Side chain swaps in a minibinder against ribonuclease H

A tryptophan, set between a tyrosine and a second tryptophan, is the landmark of this site on the target, ribonuclease H from Gammaproteobacteria. Charged residues border this aromatic patch, and a loop carrying a histidine forms another part of the site.

Target sequence: MSYSIYVDGAAPNNQHGCTRGGIGLVVMDEDNEIVHEESFTINRKTDNAELELLALIETLEYAEDEDVIYSDSDYCVKGFNIWMDDWKDRGWRRTDKKPVKNRQLWQQVDELSSRKYVEVFKVKAHSGIEGNERADLLAVEAATE

The binder has 86 residues and three helices, the second of which lies across the patch.

Starting design: SVEEQREELKEYLRKFKEEGVKEYREEVARNPGNADSIRSRYKSEFDSMMDAMDPMAEKKYPDLSDEILEEELENAAEEMKEEIEN

Predicted complex (target, then binder):
């Protein structure tokens, strides 16, 4: 049995910096019924890209072999599918020798994804995809409580 | 050559920008009441993606100096953010 897992991060009122964010995770079965939901509040300085990555990590911890993860973050999807191999080959460092942004979180992604076979695909935000829209609402609610 | 690789990087970044800005505009069209929060999210992700791309770009375009590579990535991020500012 393989599940579709939708993930989203949210940082309301991000124009002046963000000290509170939210993460939403929605698990759907093969009949497109929601079978599990979670949300997490992040109480610290953060930004949208970090929150989406934290959401991916929570989802990878939940996921089992052959589950499919959907994210609306190009950063997370391209990082997972394209850029992470290059980061690993270069010791997780940029050309100026500083760590790639969010290195520790991406190292967690690498470790979690090495233990199981999961796929990560892009989904369009706000496009009528139930799992994504529900995950967004959960993330926003967690960020505003 | 340096000239060839710089043009290849610019072309790659140009396509990347066009796709990102298009996606932003389509998302705002689908949810216009949240345009400000959508724009803030895309700005954050554009910066993060240019940072993330740095090691891949150095590997793919080894003839480019660090200075040229960083300049092109920074210019691309700023151009993307400028296009969605309004």
């Amino acid at each position: 049995m393989s599940y579709s897992i939708y993930v989203d991060g949210a940082a309301p009122n991000n124009q002046h910096g963000c000290t509170r964010g939210g993460i939403g995770l929605v698990v759907m079965d093969e009949d497109n019924e929601i079978v599990h939901e979670e949300s997490f509040t992040i109480n610290r300085k953060t930004d949208n890209a970090e929150l989406e990555l934290l959401a991916l990590i929570e989802t990878l911890e939940y996921a089992e072999d052959e589950d499919v993860i959907y994210s609306d973050s190009d950063y997370c999807v391209k990082g997972f599918n394209i850029w992470m191999d290059d980061w690993k080959d270069r010791g997780w460092r940029r050309t100026d020798k500083k760590p790639v942004k969010n290195r520790q979180l991406w190292q967690q992604v690498d470790e979690l994804s090495s233990r199981k076979y999961v796929e990560v695909f892009k989904v369009k935000a706000h496009s009528g995809i139930e799992g994504n829209e529900r995950a967004d609402l959960l993330a926003v609610e967690a960020a505003t409580e | 050559s340096v000239e060839e690789q710089r043009e290849e990087l610019k072309e790659y970044l140009r396509k990347f920008k066009e796709e990102g800005v298009k996606e932003y505009r389509e998302e705002v069209a689908r949810n216009p009441g949240n345009a400000d929060s959508i724009r803030s999210r895309y700005k954050s992700e554009f910066d993060s993606m240019m940072d993330a791309m740095d090691p891949m770009a150095e590997k793919k375009y080894p003839d480019l100096s660090d200075e040229i590579l960083e300049e092109e990535l920074e210019n691309a991020a700023e151009e993307m953010k400028e296009e969605i500012e309004n």

All structures and outcomes here are computed, so they describe the predicted quality of an interface and rest on no experiment. Each candidate is made from, and compared with, the working design, meaning the best one so far. Swaps are always in the binder.

1. What does R30Y, in the binder's first helix, do? Prediction: The candidate comes out behind. Binder Arg30 hydrogen bonds to the backbone of target Ala125 and His126, whereas tyrosine only rests against target His126 and Ser127. Binder Asn31 also loses its hold on that histidine. A rigid ring seems a poor substitute for arginine's long reach and hydrogen bond donors.

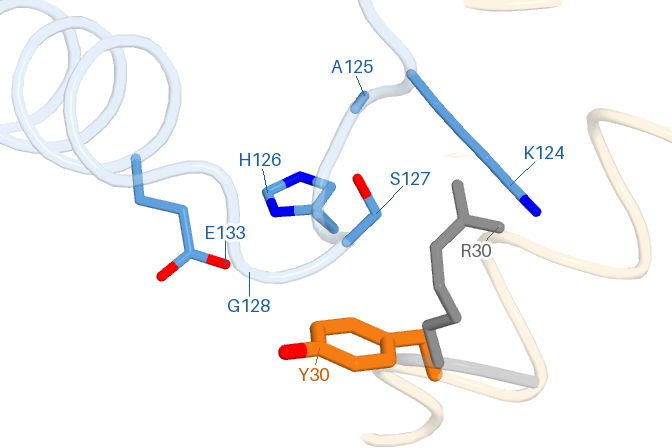
R30Y, with the old side chain gray, the new one orange and target residues including Ala125, His126 and Ser127 blue. In every panel, a dashed line is a polar contact in that particular model; the text counts only contacts that most of the models share.

2. How does M49R in the second helix fare together with E70H in the third? Prediction: This pair comes out far behind. Binder Met49 lies against target Asp74, Tyr75 and Trp83; arginine forms a salt bridge with the aspartate but leaves the tyrosine. Binder His70 keeps the glutamate's hydrogen bond to target Thr95. A charge may be costly in the aromatic patch, though either swap could be responsible.

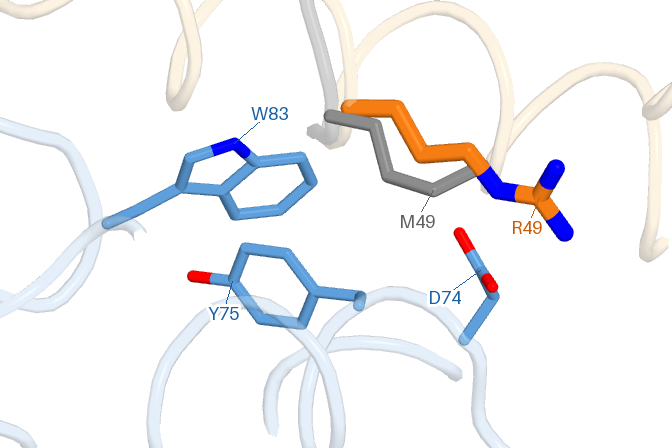
M49R beside target Asp74, Tyr75 and Trp83.

3. What follows from reversing a charge in the second helix with E45K? Prediction: It puts the candidate far behind. Binder Glu45 hydrogen bonds to target Ser73 while sitting near the like charge of target Glu52. Lysine might seem the natural partner for that acid, but the variant cannot be placed reliably on the target. The glutamate's fit may matter more than the repulsion.

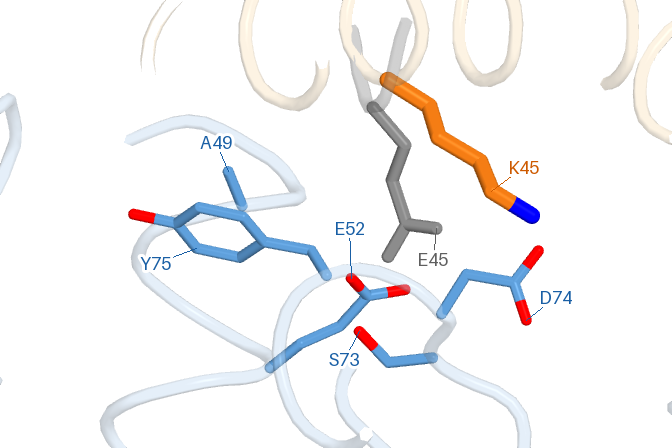
E45K with target Glu52, Ser73 and their neighbours.

4. Where does R30L, an aliphatic swap in the first helix, leave the binder? Prediction: It comes out behind the working design. Leucine only grazes target His126 and Ser127, and its side chain cannot make arginine's hydrogen bonds to the loop backbone. As with tyrosine, losing those bonds is the likely cost.

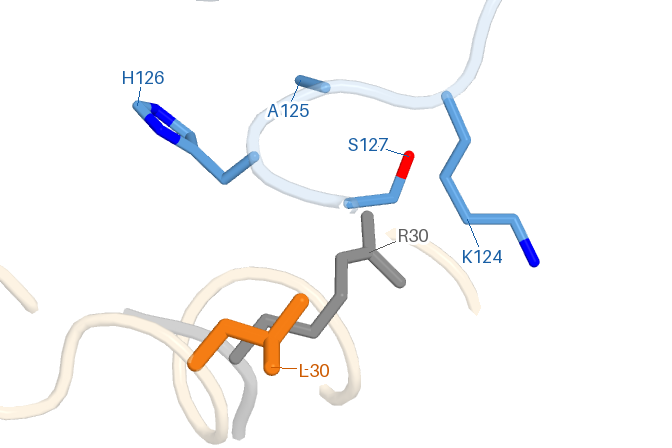
R30L near target Ala125, His126 and Ser127.

5. What happens with R30K in the first helix and D51Q in the second? Prediction: Together they come out behind. Lysine keeps the charge of binder Arg30 but loses its bonds to the target backbone. Glutamine gives up binder Asp51's salt bridge to target Arg94 and its hydrogen bond to the backbone of target Lys101. Both swaps look conservative, yet each removes specific polar contacts, and their effects cannot be separated.

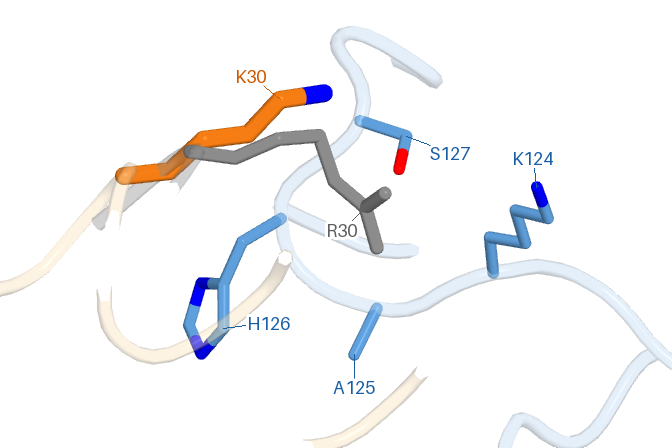
R30K alongside the target loop from Lys124 to Ser127.

6. How does the binder respond to E58D in the second helix plus I68E in the third? Prediction: The result is far behind. Aspartate still meets target Thr95 but lacks binder Glu58's salt bridge to target Arg90, and first-helix contacts rearrange. Binder position 68 has no lasting contact with the target in either form. A charge replacing that isoleucine might disturb the binder's own packing, although the pair does not isolate this.

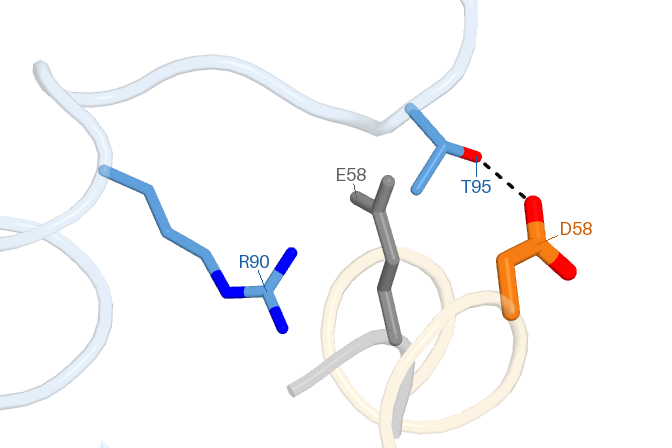
E58D with target Arg90 and Thr95.

7. What is the effect of N31A, in the loop after the first helix? Prediction: This candidate comes out ahead and becomes the working design. Alanine gives up the asparagine's hydrogen bond to target His126 but stays against that residue, and binder Ile38 now meets it too. The smaller side chain may let the histidine settle into a more nonpolar setting.

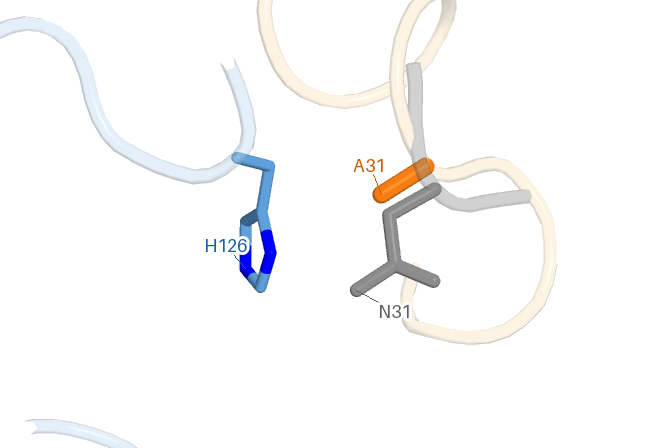
N31A next to target His126.

8. What comes of S1G at the amino terminus with D66A in the third helix? Prediction: The pair comes out ahead, and both swaps are carried forward. Binder position 1 makes no consistent target contact before or after. Binder Ala66 touches target Thr95 as the aspartate did, and binder Glu70 now leans on target Asp96. Less negative charge near that acid may help, but neither swap can be credited alone.

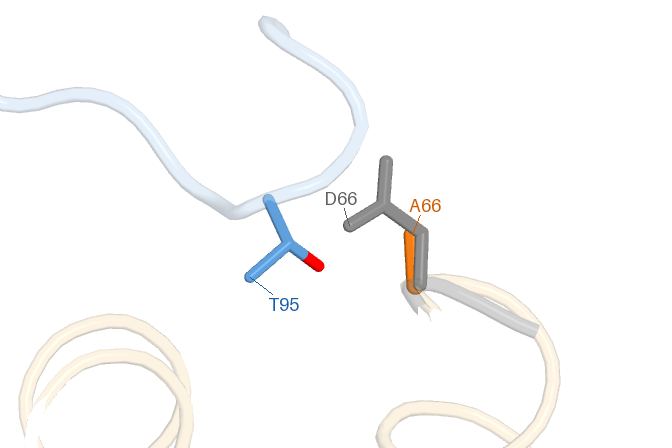
D66A beside target Thr95.

9. How does A31N, which returns asparagine to the binder's loop, compare? Prediction: It comes out behind, so alanine stays. The hydrogen bond to target His126 reappears where alanine offered only packing. This agrees with candidate 7 and suggests that the bond does not repay the cost of drawing a polar group out of water.

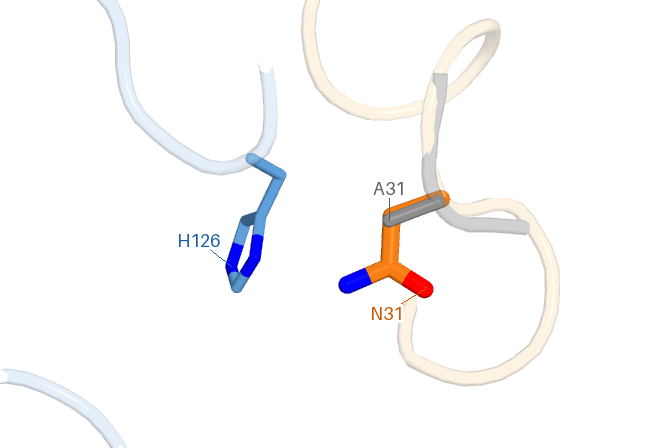
A31N next to target His126.

10. What does M53P do within the second helix? Prediction: Proline leaves the candidate far behind. Binder Met53 only brushes target Trp83, and proline only brushes target Trp87. However, neighbouring binder Ala52 loses its packing and backbone hydrogen bond with Trp87, and binder Asp54 no longer rests on target Arg94. Proline lacks the amide hydrogen a helix relies on, so it probably distorts this stretch.

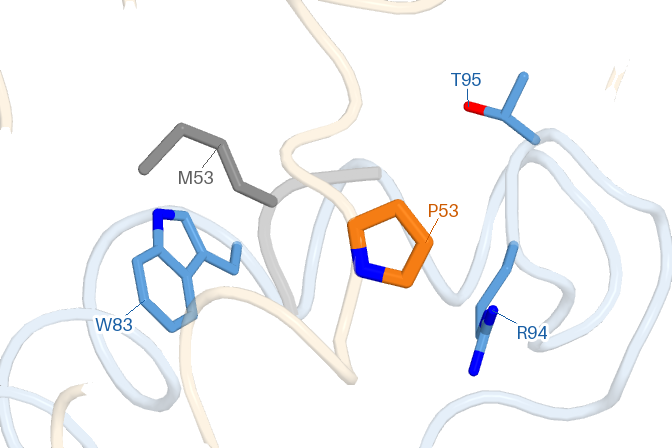
M53P with target Trp83, Arg94 and Thr95.

11. How does K59Y, late in the second helix, turn out? Prediction: The tyrosine version comes out behind. Binder Lys59 forms a salt bridge with target Asp86, while tyrosine lies against target Arg90 instead. An uncharged ring apparently does not make up for the lost charge pair on this edge of the site.

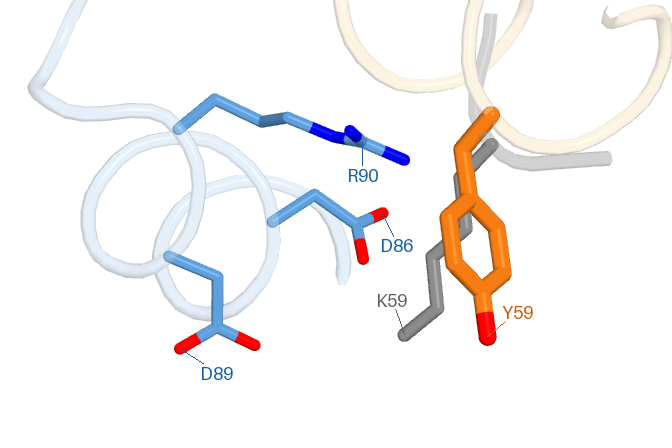
K59Y near target Asp86, Asp89 and Arg90.

12. What if M49W in the second helix accompanies E70H in the third? Prediction: The combination comes out far behind. Tryptophan touches target Asp74, Tyr75 and Trp83 just as methionine does, but binder Ser44 and Glu45 lose hydrogen bonds to the target backbone, perhaps through crowding. Binder His70 hydrogen bonds to target Thr95 but lacks the glutamate's salt bridge to target Arg94. Since E70H is also in candidate 2, neither result can be pinned on binder position 49.

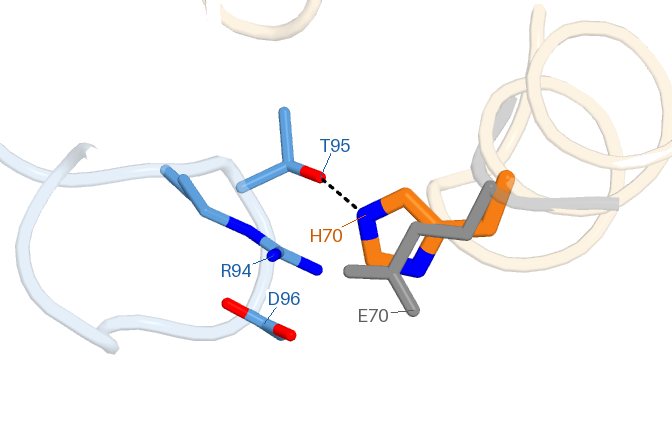
E70H beside target Arg94, Thr95 and Asp96.

13. Where does E58A, in the second helix, place the design? Prediction: It comes out ahead and joins the working design. Alanine loses the salt bridge to target Arg90 and hardly reaches the target, yet binder Pro55 gains contact with target Asp86, and binder Leu69 with target Thr95. Trimming the side chain may let its neighbours sit closer. The loss of this same bridge is therefore unlikely, by itself, to explain candidate 6.

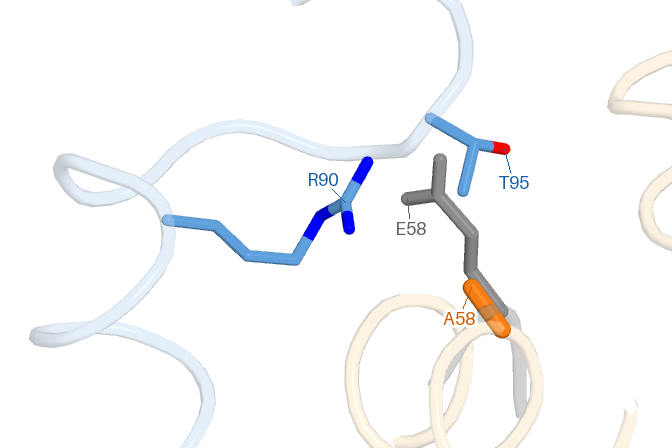
E58A with target Arg90 and Thr95.

14. How do M53W and P55E, both in the second helix, fare? Prediction: They come out far behind. Tryptophan, like methionine, only skims target Trp83. Binder Pro55 nestles against target Asp86, Trp87, Arg90 and Val100; glutamate forms a salt bridge with the arginine but abandons the tryptophan and valine. Binder Phe16 and Leu69 also lose contacts. Reduced nonpolar packing is a plausible cause, though each swap's share is unknown.

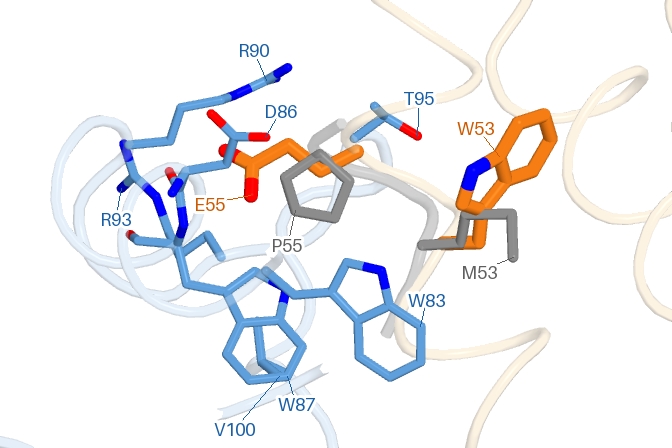
P55E and M53W among target residues including Trp83, Trp87, Arg90 and Val100.

15. What does S40E change, early in the second helix? Prediction: The candidate comes out about level, and the swap is not kept. Glutamate loses the serine's hydrogen bonds to target Asn48 and the backbone of target Asn14, but lies against target Asn14 and Gln15. Those bonds may contribute little, or the packing may offset their loss.

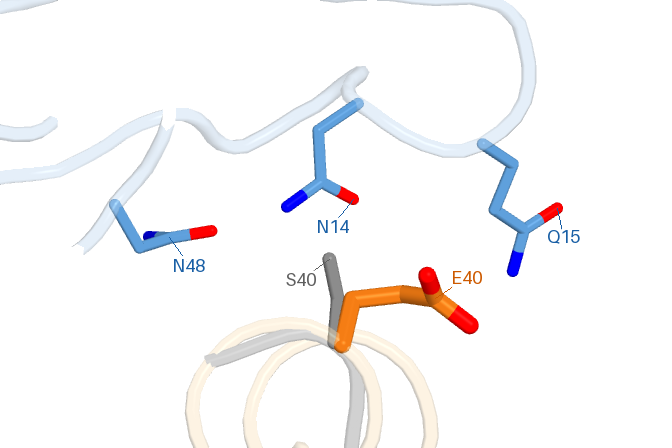
S40E near target Asn14, Gln15 and Asn48.

16. What is the outcome of E70W in the third helix? Prediction: This swap comes out far behind. In the working design, binder Glu70 sits near the like charge of target Asp96. Tryptophan finds no stable partner, the binder shifts on the target, and binder Phe16 leaves target Lys78 and Trp83. The local contacts do not explain why the binder moves.

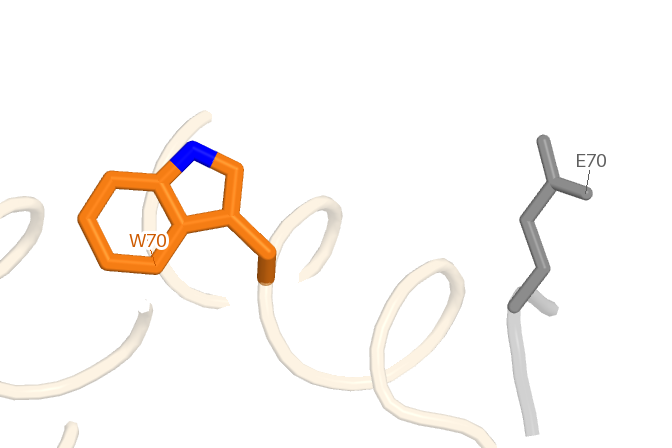
E70W, with the old binder laid onto the new pose and no target residue close enough to draw.

17. How does the second helix take S48M together with D51W? Prediction: The candidate ends up far behind. Binder Ser48 touches target Tyr75 and hydrogen bonds to target Lys101, while binder Asp51 links target Arg94 and the Lys101 backbone. The variant has no dependable modelled position, so its contacts are unknown. Bulky side chains may crowd this polar junction as well as removing its bonds.

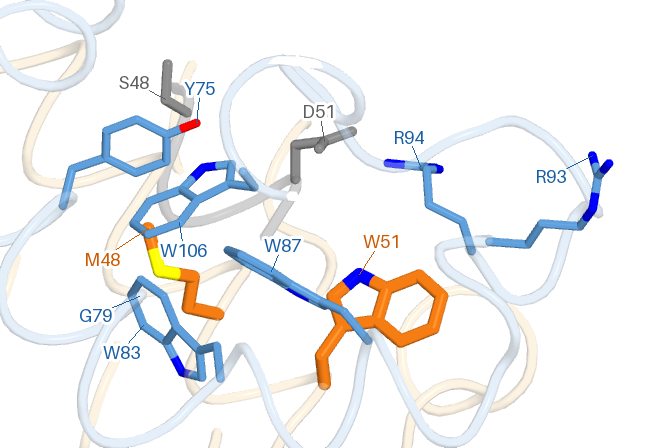
S48M and D51W laid onto the earlier design's pose, with target residues including Tyr75, Trp83, Trp87 and Arg94.

The best design overall is candidate 13, which carries S1G, N31A, E58A and D66A. It comes out far ahead of the starting design in the prediction, and its interface is modelled with confidence.

Final design: GVEEQREELKEYLRKFKEEGVKEYREEVARAPGNADSIRSRYKSEFDSMMDAMDPMAAKKYPDLSAEILEEELENAAEEMKEEIEN

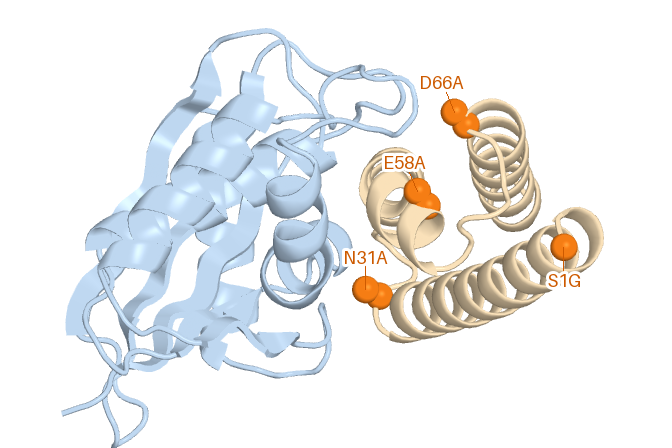
The final complex, with the target pale blue, the binder pale orange and the side chains that differ from the start as orange spheres.

The predictions favor a binder whose second helix covers the target's Tyr75, Trp83 and Trp87 with modestly sized nonpolar residues, here binder Met49, Ala52, Pro55 and Met56, supported by Phe16 from the first helix. Around that core they favor specific polar partners: binder Arg30 for the backbone of the target's histidine loop, binder Glu45 for target Ser73, and binder Lys59 for target Asp86. The case for keeping binder Ser48, Met49, Asp51 and Pro55 rests on their contacts and on paired swaps, so it is less certain.

At the margins, the predictions favor alanine at binder positions 31 and 58, even at the price of a hydrogen bond or salt bridge, and possibly at 66, which changes only alongside position 1. Binder position 40 accepts serine or glutamate. They disfavor tyrosine or leucine at binder position 30, lysine at 45, proline at 53, tyrosine at 59 and tryptophan at 70, as well as the tested pairs that bring extra bulk or charge to the aromatic patch or put a charge at binder position 68.